# Editing an antibody against a DUF2384 protein

The starting design is an antibody Fv of 239 residues that has no well-defined position when modelled against its target, a DUF2384 domain-containing protein from Alphaproteobacteria. All structures and outcomes here are computed, not measured.

Target sequence: MEQKEIERSFARLFSSEDGKKVLAWLQVMTFQRVQGAGTPEDQLRYMEGQRAMVATILRLIDRGRKG

Starting design: VH: EVQLVESGGGLVQPGGSLRLSCAASGFSLDFYLINWVRQAPGKGLEWVGEILIPGDRSTTHYAESVKGRFTISRDDSKNSLYLQMNSLKTEDTAVYYCARTHILSTLRWLWDDDDDPWGQGTTVTVSS VL: DIVMTQTPLSLSVTPGQPASISCKSSQSLVNELGETLLNWVLQKPGQSPQRLIYEVSNRASGVPDRFSGSGSGTDFTLKISRVEAEDVGVYYCMQSLQGLTFGQGTKLEIK

Modelled complex:
Amino acid sequence: MEQKEIERSFARLFSSEDGKKVLAWLQVMTFQRVQGAGTPEDQLRYMEGQRAMVATILRLIDRGRKG
Amino acid sequence: EVQLVESGGGLVQPGGSLRLSCAASGFSLDFYLINWVRQAPGKGLEWVGEILIPGDRSTTHYAESVKGRFTISRDDSKNSLYLQMNSLKTEDTAVYYCARTHILSTLRWLWDDDDDPWGQGTTVTVSS
Amino acid sequence: DIVMTQTPLSLSVTPGQPASISCKSSQSLVNELGETLLNWVLQKPGQSPQRLIYEVSNRASGVPDRFSGSGSGTDFTLKISRVEAEDVGVYYCMQSLQGLTFGQGTKLEIK
Repeated sequence: MEQKEIERSFARLFSSEDGKKVLAWLQVMTFQRVQGAGTPEDQLRYMEGQRAMVATILRLIDRGRKG
Repeated sequence: EVQLVESGGGLVQPGGSLRLSCAASGFSLDFYLINWVRQAPGKGLEWVGEILIPGDRSTTHYAESVKGRFTISRDDSKNSLYLQMNSLKTEDTAVYYCARTHILSTLRWLWDDDDDPWGQGTTVTVSS
Repeated sequence: DIVMTQTPLSLSVTPGQPASISCKSSQSLVNELGETLLNWVLQKPGQSPQRLIYEVSNRASGVPDRFSGSGSGTDFTLKISRVEAEDVGVYYCMQSLQGLTFGQGTKLEIK
């Protein structure tokens, strides 16, 4: 599947009612999660990986609009 | 068309409690970050707290000045949210606004509108 | 906490003349997508706040093109090319990255 087809699919999926709900849930689970002081470094890096994946999804959605 | 309307303000004595309401119309609370912001007489704007409203789960955050005394909650059946204010102090005297924000500015095109409305405000006076 | 510092706190401007307001944040306002979440809000006398500018430089719907925002890093500027009587009020810069934090406000008055 060509990259631009993938991007357009993300934009279409997340423009739907259910897509918006999933996106809101993903944002709560990653960007809105509170981190306590003293969290181990390996756990912090794991959580950064989750945020990076959600950020990739967000970029694909935005690129799909521009296509 | 998209609107936020606050209500429930009034006069209350120090140590008292009051519950403010913020009713949304023209959009569903499910998809937006909603903030409470207050303005003391003659002063600037001060953030009170936020609620992110996805499905059955919500996350709230508060300014240090109100943490432990104020609670934000929601009622999905009325498309409304509330600010429960306990142990009120004279410095809590202010006009209270609710305001919508998008979590991410670039993706605001996903939602049907590009408004970030503020309500008209409701006045809380904490005085003896 | 992110601190927003706004200057000047008061402006008195002759109609038709330009105005400029500066805002500094204590840390970067850039999110994971590279968006800079700096906003400008106007509160006209007796009214609730209203959005003017989002993401540094984008005008909200209905905002005249005499309003412009600019900046990068932690330094931001709102400019009004020709001040009109209807522009009076208090201007706030506002970060929306972590909660909302406001500058102290700049009161714009007509001379």

Binder residues carry H: for the heavy chain or L: for the light chain, and target residues have no prefix. Numbering runs sequentially along each chain. Every trial edits the incumbent, the best design so far.

## CDR-H3 and CDR-H1

Trial 1 compares the H:L104→Y variant with the starting design, and its predicted binding is better. The tyrosine, in CDR-H3, rests against target Q27 and L58. A broad ring with a polar tip plausibly suits this mix of amide and hydrocarbon, though the leucine has no reliable contacts for comparison. The variant becomes the incumbent.

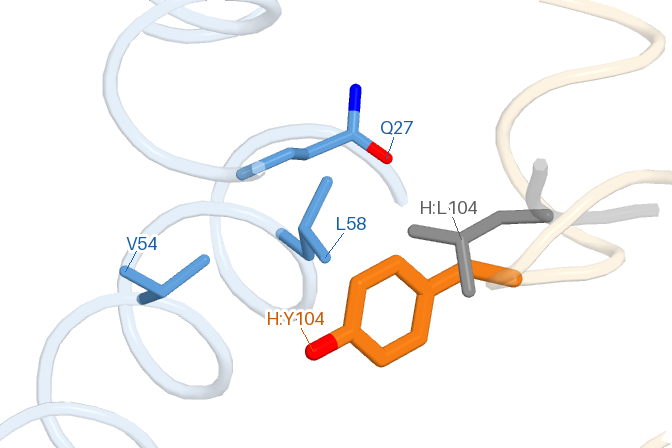
H:L104→Y is shown with the old side chain in gray, the new one in orange, and target Q27, V54 and L58 in blue. Each close-up shows one of several predicted models, with close polar atoms joined by dashes; the text goes by what most predictions agree on, which may be fewer bonds.

In trial 2, the combination of H:D30→I, H:F31→Y and H:L110→Q seems to hurt predicted binding. In the incumbent, H:D30 grazes target A24, H:F31 lies along K20, K21 and A24, and H:L110 meets S15. The variant cannot be placed reliably, so contacts cannot tell us which edit is responsible. None is kept.

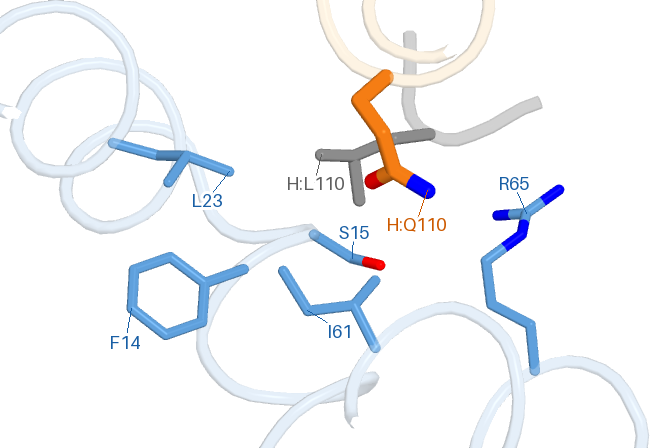
H:L110→Q is shown with target F14, S15, L23, I61 and R65.

## Around target F31

When trial 3 introduces H:T59→A, modelled binding holds about steady. The CDR-H2 threonine presses against target F31, whereas the smaller alanine only brushes it and V28. Meanwhile, L:L33 gains contact with R59 and L:E32 loses contact with A55. These changes may roughly cancel, and the incumbent stays.

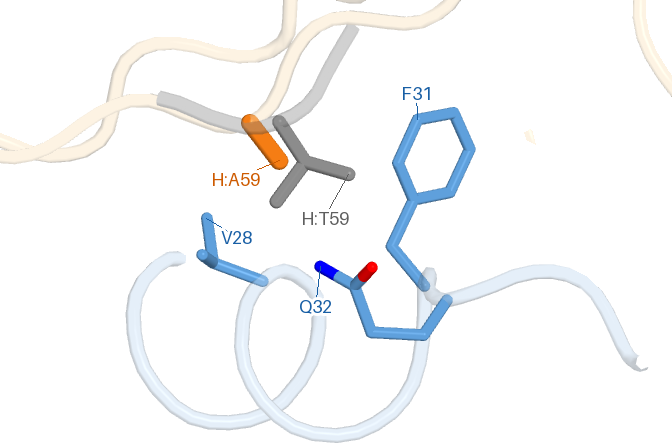
H:T59→A is shown with target V28, F31 and Q32.

Compared with the incumbent, the trial 4 binder carrying H:L33→K shows a loss of predicted affinity. The CDR-H1 leucine touches the ring of target F31, and with lysine the complex has no dependable arrangement. Burying a charge against a nonpolar ring is a likely cost. Leucine is retained.

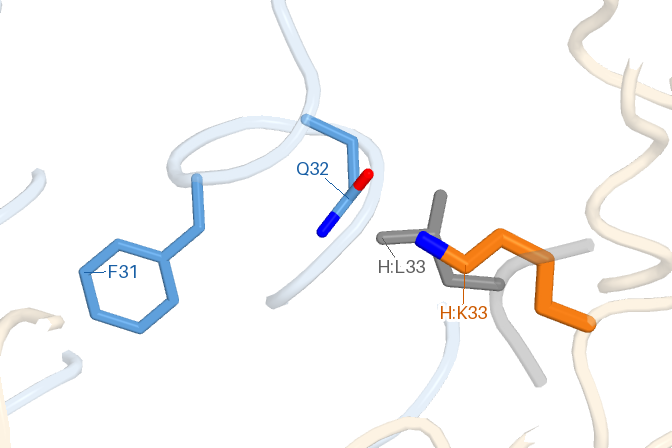
H:L33→K is shown with target F31 and Q32.

## The loops along the target helices

Trial 5 sets a variant with H:S28→T, H:F31→Y, H:L52→F and H:W109→Q against the incumbent, and its computed binding is better. H:Y31 keeps the contacts with target K20 and K21, trades A24 for E17, and forms a hydrogen bond to that glutamate. In CDR-H2, H:F52 still covers Q27 and V28 but meets A24 in place of F31. H:Q109 gives up the tryptophan's contact with I61 and hydrogen-bonds to R65, while neither residue at H:28 has a steady partner.

Elsewhere, H:T106 gains hydrogen bonds to D62 and R65, as H:L33 leaves F31 and L:L33 leaves A55. The new polar bonds may explain the gain, but this trial isolates no single edit. All four carry forward.

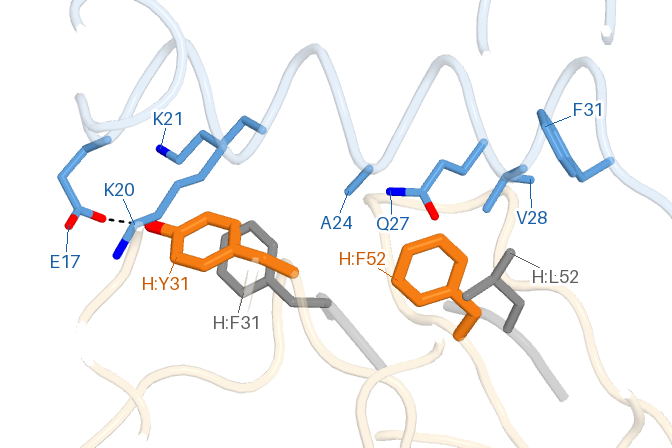
H:F31→Y and H:L52→F are shown with target E17, K20, K21, A24, Q27, V28 and F31.

The H:T106→N edit of trial 6 appears to weaken modelled binding. Threonine in this CDR-H3 position bonds to both target D62 and R65, but asparagine bonds to Q27 and the binder shifts. Some new packing forms, yet H:Y31 loses its bond to E17 and its contacts with K20 and K21. Similar polarity evidently does not guarantee the same geometry, and threonine stays.

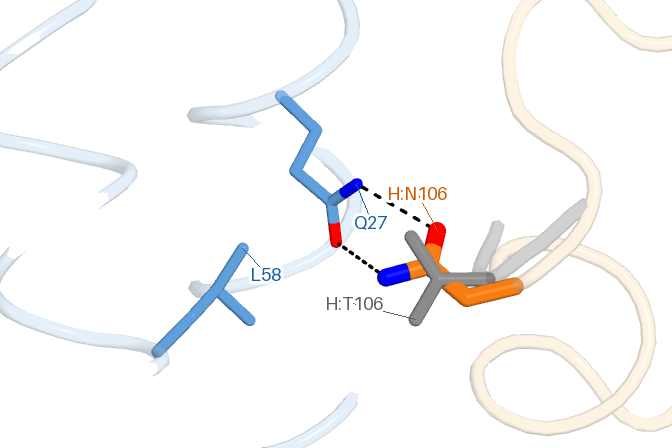
H:T106→N is shown with target Q27 and L58, with the old binder laid onto the new pose.

When trial 7 introduces H:F52→L, H:I103→F, H:T106→P and L:E32→Q, predicted binding declines. H:L52 trades target A24 for F31, H:F103 also reaches F31, and L:Q32 moves from A55 and R59 to R51. Proline touches L58 but has no hydroxyl to bond with D62 and R65. Further along CDR-H3, contacts with R65 and A11 disappear, as does the bond from H:W111 to the F14 backbone. A disturbed loop may outweigh the new packing, and the set is dropped.

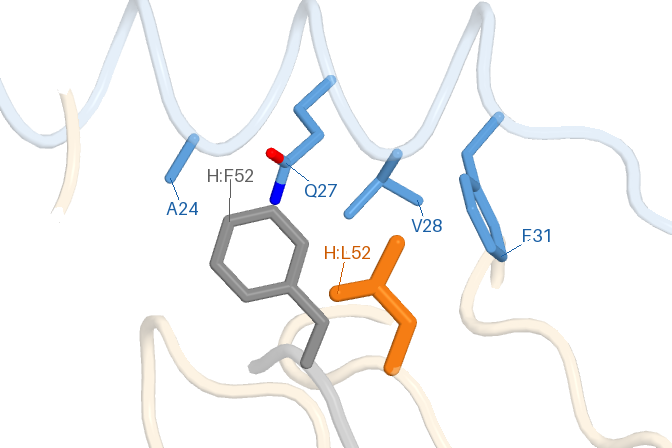
H:F52→L is shown with target A24, Q27, V28 and F31.

Relative to the incumbent, the trial 8 binder carrying H:I103→L shows a gain in predicted affinity. Isoleucine only skims target Q27 and R33, while leucine settles against F31, joined by H:L33 and H:F52. The two side chains are the same size, so moving the branch away from the backbone probably lets this nonpolar cluster fit more closely. The edit is kept.

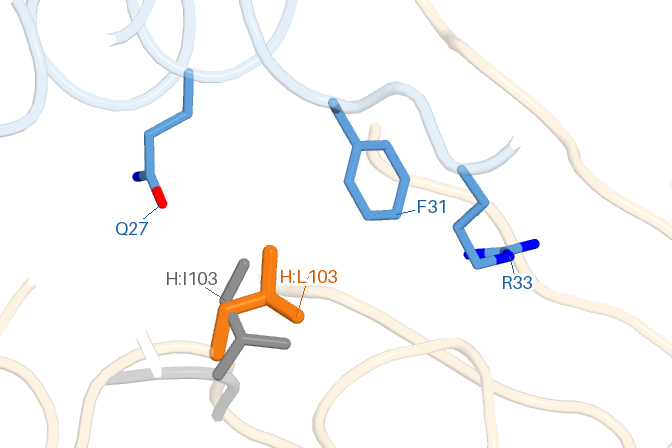
H:I103→L is shown with target Q27, F31 and R33.

## Facing the target from E17 to F31

Trial 9 weighs the H:Y31→F variant against the new incumbent, and its predicted binding is far worse. Phenylalanine still touches target E17, K20 and K21, but without the hydroxyl it cannot hydrogen-bond to E17. Other contacts change too, including a loss between H:R57 and W25. The missing bond is the simplest explanation, and tyrosine stays.

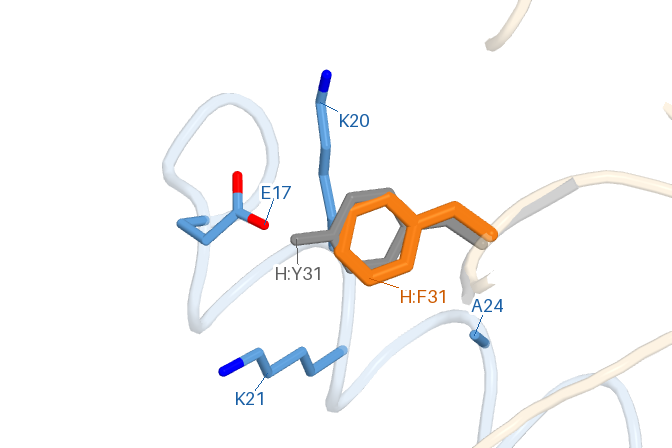
H:Y31→F is shown with target E17, K20, K21 and A24.

In trial 10, combining H:Y31→F, H:R57→L and H:L103→H seems to hurt computed binding badly. H:L57 preserves the arginine's contacts with target W25 and V28, and H:H103 still meets F31, although H:E50 no longer does. The E17 bond is again absent, which could account for much of the loss. The incumbent is unchanged.

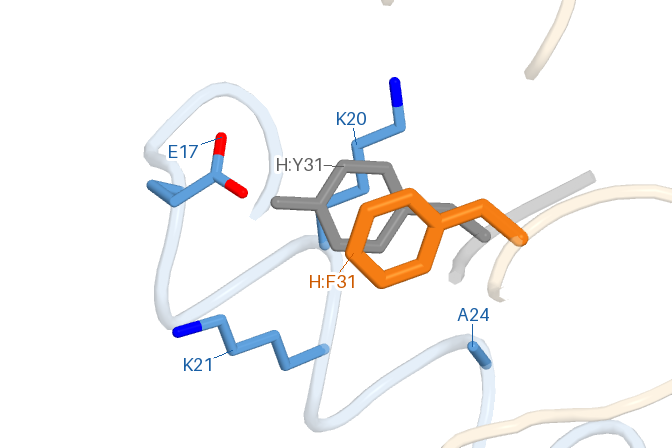
H:Y31→F, one of this trial's edits, is shown with target E17, K20, K21 and A24.

With H:P54→M, H:R57→W and L:L33→I introduced in trial 11, modelled binding falls sharply. In the incumbent, H:P54 and H:R57 share target W25 and V28, the proline also meets A24, and L:L33 lies against L58 and R59. The bulkier CDR-H2 residues may crowd the helix, but the variant's placement is too uncertain to show this. The edits are discarded.

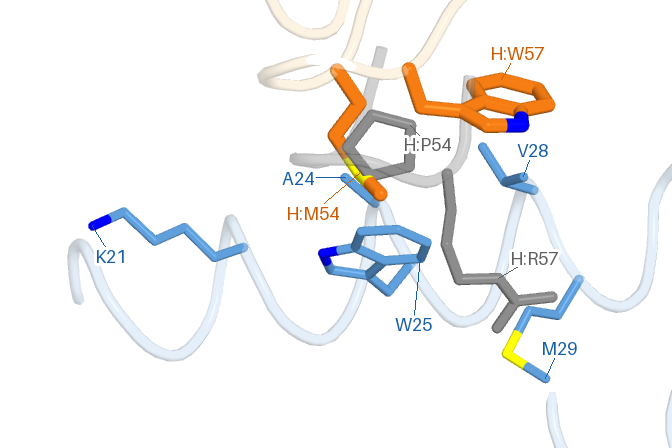
H:P54→M and H:R57→W are shown with target K21, A24, W25, V28 and M29.

Against the incumbent, the trial 12 binder carrying H:F52→L loses predicted affinity. Leucine keeps target Q27, V28 and F31 but not A24. This reversal isolates one edit from trial 5 and suggests that the broader ring covers the helix surface better. Phenylalanine remains.

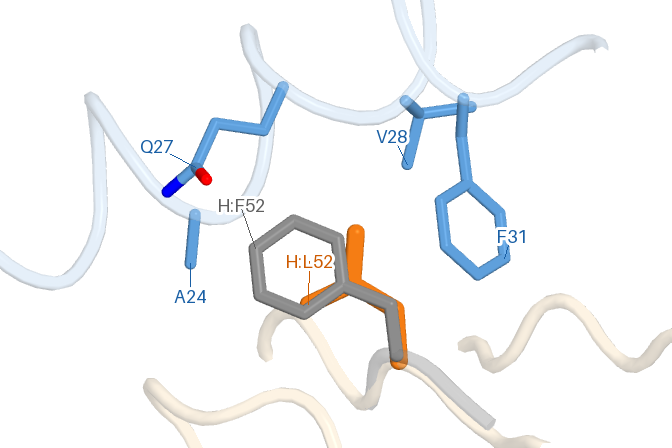
H:F52→L is shown with target A24, Q27, V28 and F31.

## CDR-L1 and the heavy-chain loops

Trial 13 compares the L:E32→Q variant with the incumbent, and its modelled binding is worse. Both CDR-L1 residues touch target A55, but the variant loses the hydrogen bond between its backbone and R59. Removing a negative charge near that arginine may loosen the loop in this particular design. The edit is not adopted.

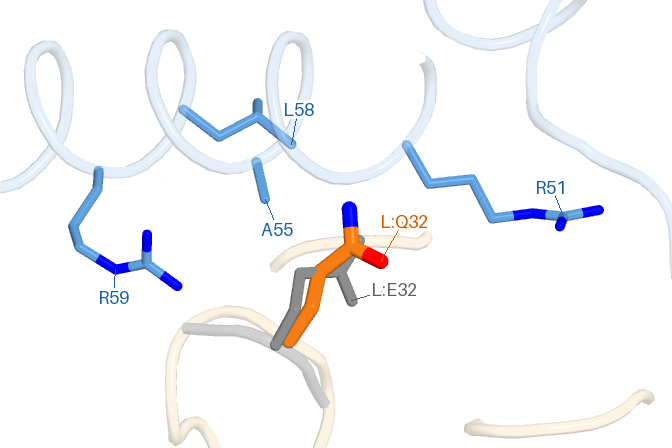
L:E32→Q is shown with target R51, A55, L58 and R59.

The trial 14 edits, H:Y31→E, H:T59→L, H:Y104→V and H:L107→I, appear to damage predicted binding severely. The original residues reach target E17, K20 and K21 (H:Y31), F31 (H:T59), L58 (H:Y104), and L23 and L58 (H:L107). No trustworthy pose remains. Glutamate could repel E17 and valine offers less surface than tyrosine, but these effects cannot be separated. The incumbent stands.

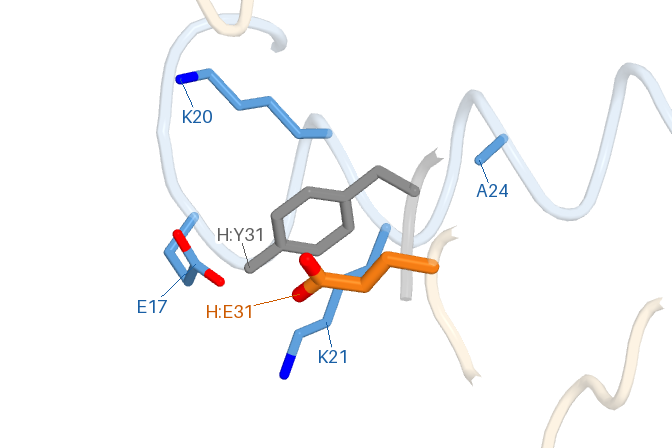
H:Y31→E is shown with target E17, K20, K21 and A24.

When trial 15 brings in H:L33→I, H:L103→R and L:L33→G, computed binding drops steeply. The two heavy-chain leucines sit against target F31, and the light-chain leucine against L58 and R59. The variant has no clear placement, plausibly because arginine brings charge into a nonpolar cluster while glycine removes a packing side chain. All three leucines stay.

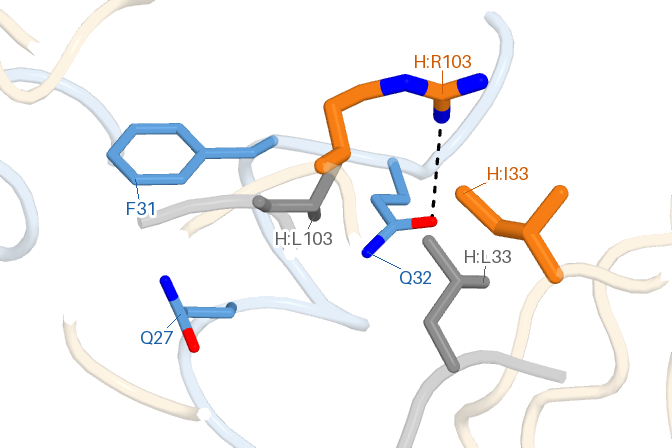
H:L103→R and H:L33→I are shown with target Q27, F31 and Q32.

Compared with the incumbent, the trial 16 binder carrying H:P54→F, H:T106→Y and H:W111→D shows a large loss of predicted affinity. Big rings replace compact residues beside target W25 and D62. Aspartate replaces a tryptophan that leans on K20 and hydrogen-bonds to the F14 backbone. Crowding and lost bonds are both possible, but there is no reliable pose to distinguish them. Nothing carries forward.

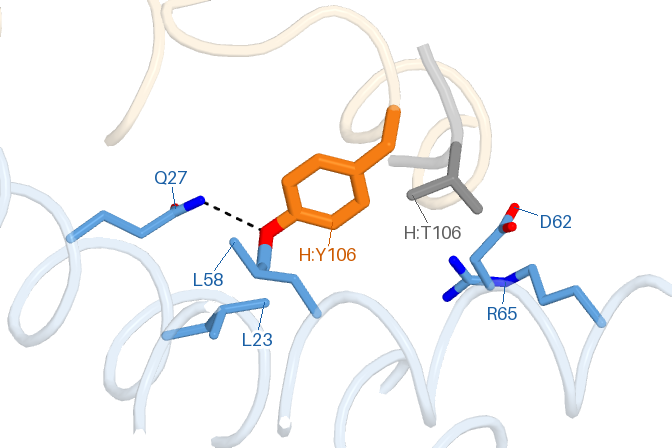
H:T106→Y is shown with target L23, Q27, L58, D62 and R65.

Trial 17 tests a variant with H:I34→M, H:P54→A and L:E32→Q, and its predicted binding is better than the incumbent's. H:34 has no steady target contact before or after, and H:A54 meets A24, W25 and V28 as proline does. L:Q32 keeps both A55 and the backbone bond to R59, unlike in trial 13, so its effect may depend on the accompanying edits. The contacts do not explain the gain. All three edits are kept.

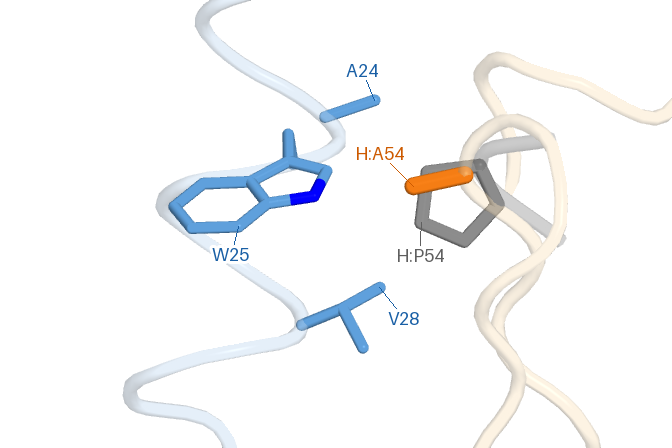
H:P54→A is shown with target A24, W25 and V28.

In trial 18, the set H:D30→E, H:E50→I and H:Q109→R seems to hurt modelled binding greatly. H:E30 only grazes target A24, as aspartate does, and H:I50 loses the glutamate's contact with F31. H:R109 still touches R65 but places two positive charges together. H:F52 and H:H61 also leave F31, and H:T106 loses its bond to D62. New contacts from H:D56 to W25 and L:Q98 to R33 apparently cannot compensate, and the edits are dropped.

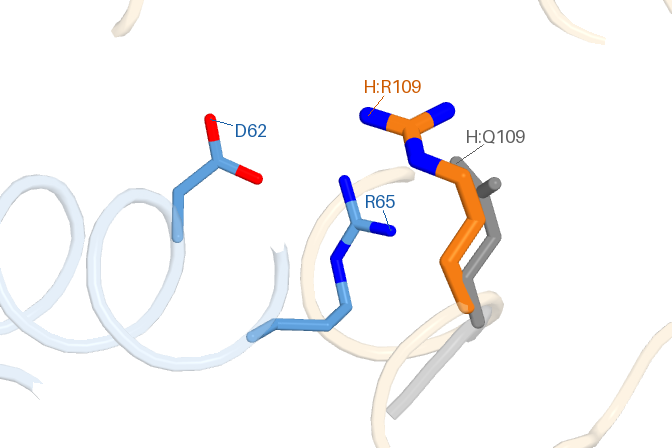
H:Q109→R is shown with target D62 and R65.

## The whole interface

The best design is the one from trial 17. It carries H:S28→T, H:F31→Y, H:I34→M, H:L52→F, H:P54→A, H:I103→L, H:L104→Y, H:W109→Q and L:E32→Q. Its predicted binding is far better than that of the start, with moderate confidence in the modelled interface.

Final design: VH: EVQLVESGGGLVQPGGSLRLSCAASGFTLDYYLMNWVRQAPGKGLEWVGEIFIAGDRSTTHYAESVKGRFTISRDDSKNSLYLQMNSLKTEDTAVYYCARTHLYSTLRQLWDDDDDPWGQGTTVTVSS VL: DIVMTQTPLSLSVTPGQPASISCKSSQSLVNQLGETLLNWVLQKPGQSPQRLIYEVSNRASGVPDRFSGSGSGTDFTLKISRVEAEDVGVYYCMQSLQGLTFGQGTKLEIK

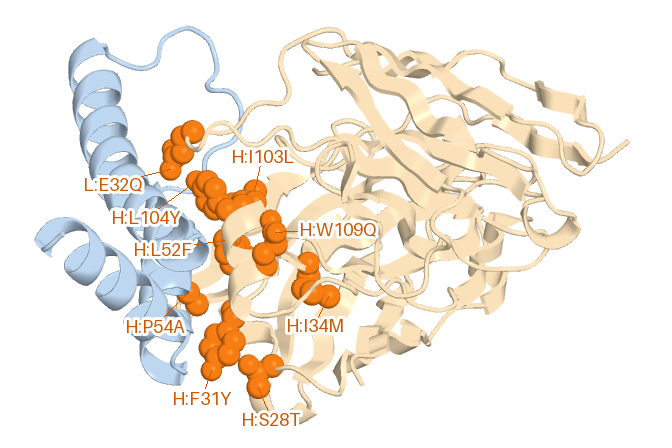
The final complex is shown with the target in pale blue, the binder in pale orange, and side chains that differ from the start as orange spheres.

The predictions favor nonpolar packing around target F31, with leucines at H:33 and H:103 and phenylalanine at H:52. A second patch, around L58, takes tyrosine at H:104 alongside leucines at H:107 and L:33. Two hydroxyl-bearing residues have support from single edits: tyrosine at H:31, bonding to E17, and threonine at H:106, bonding to D62 and R65. A small residue at H:54, neutral glutamine at H:109 and tryptophan at H:111 also appear suitable, though that evidence comes only from combined edits.

The predictions disfavor losing either hydroxyl or putting positive charge against target F31. More tentatively, they argue against bulk at H:54 and H:106, and against another positive charge beside R65.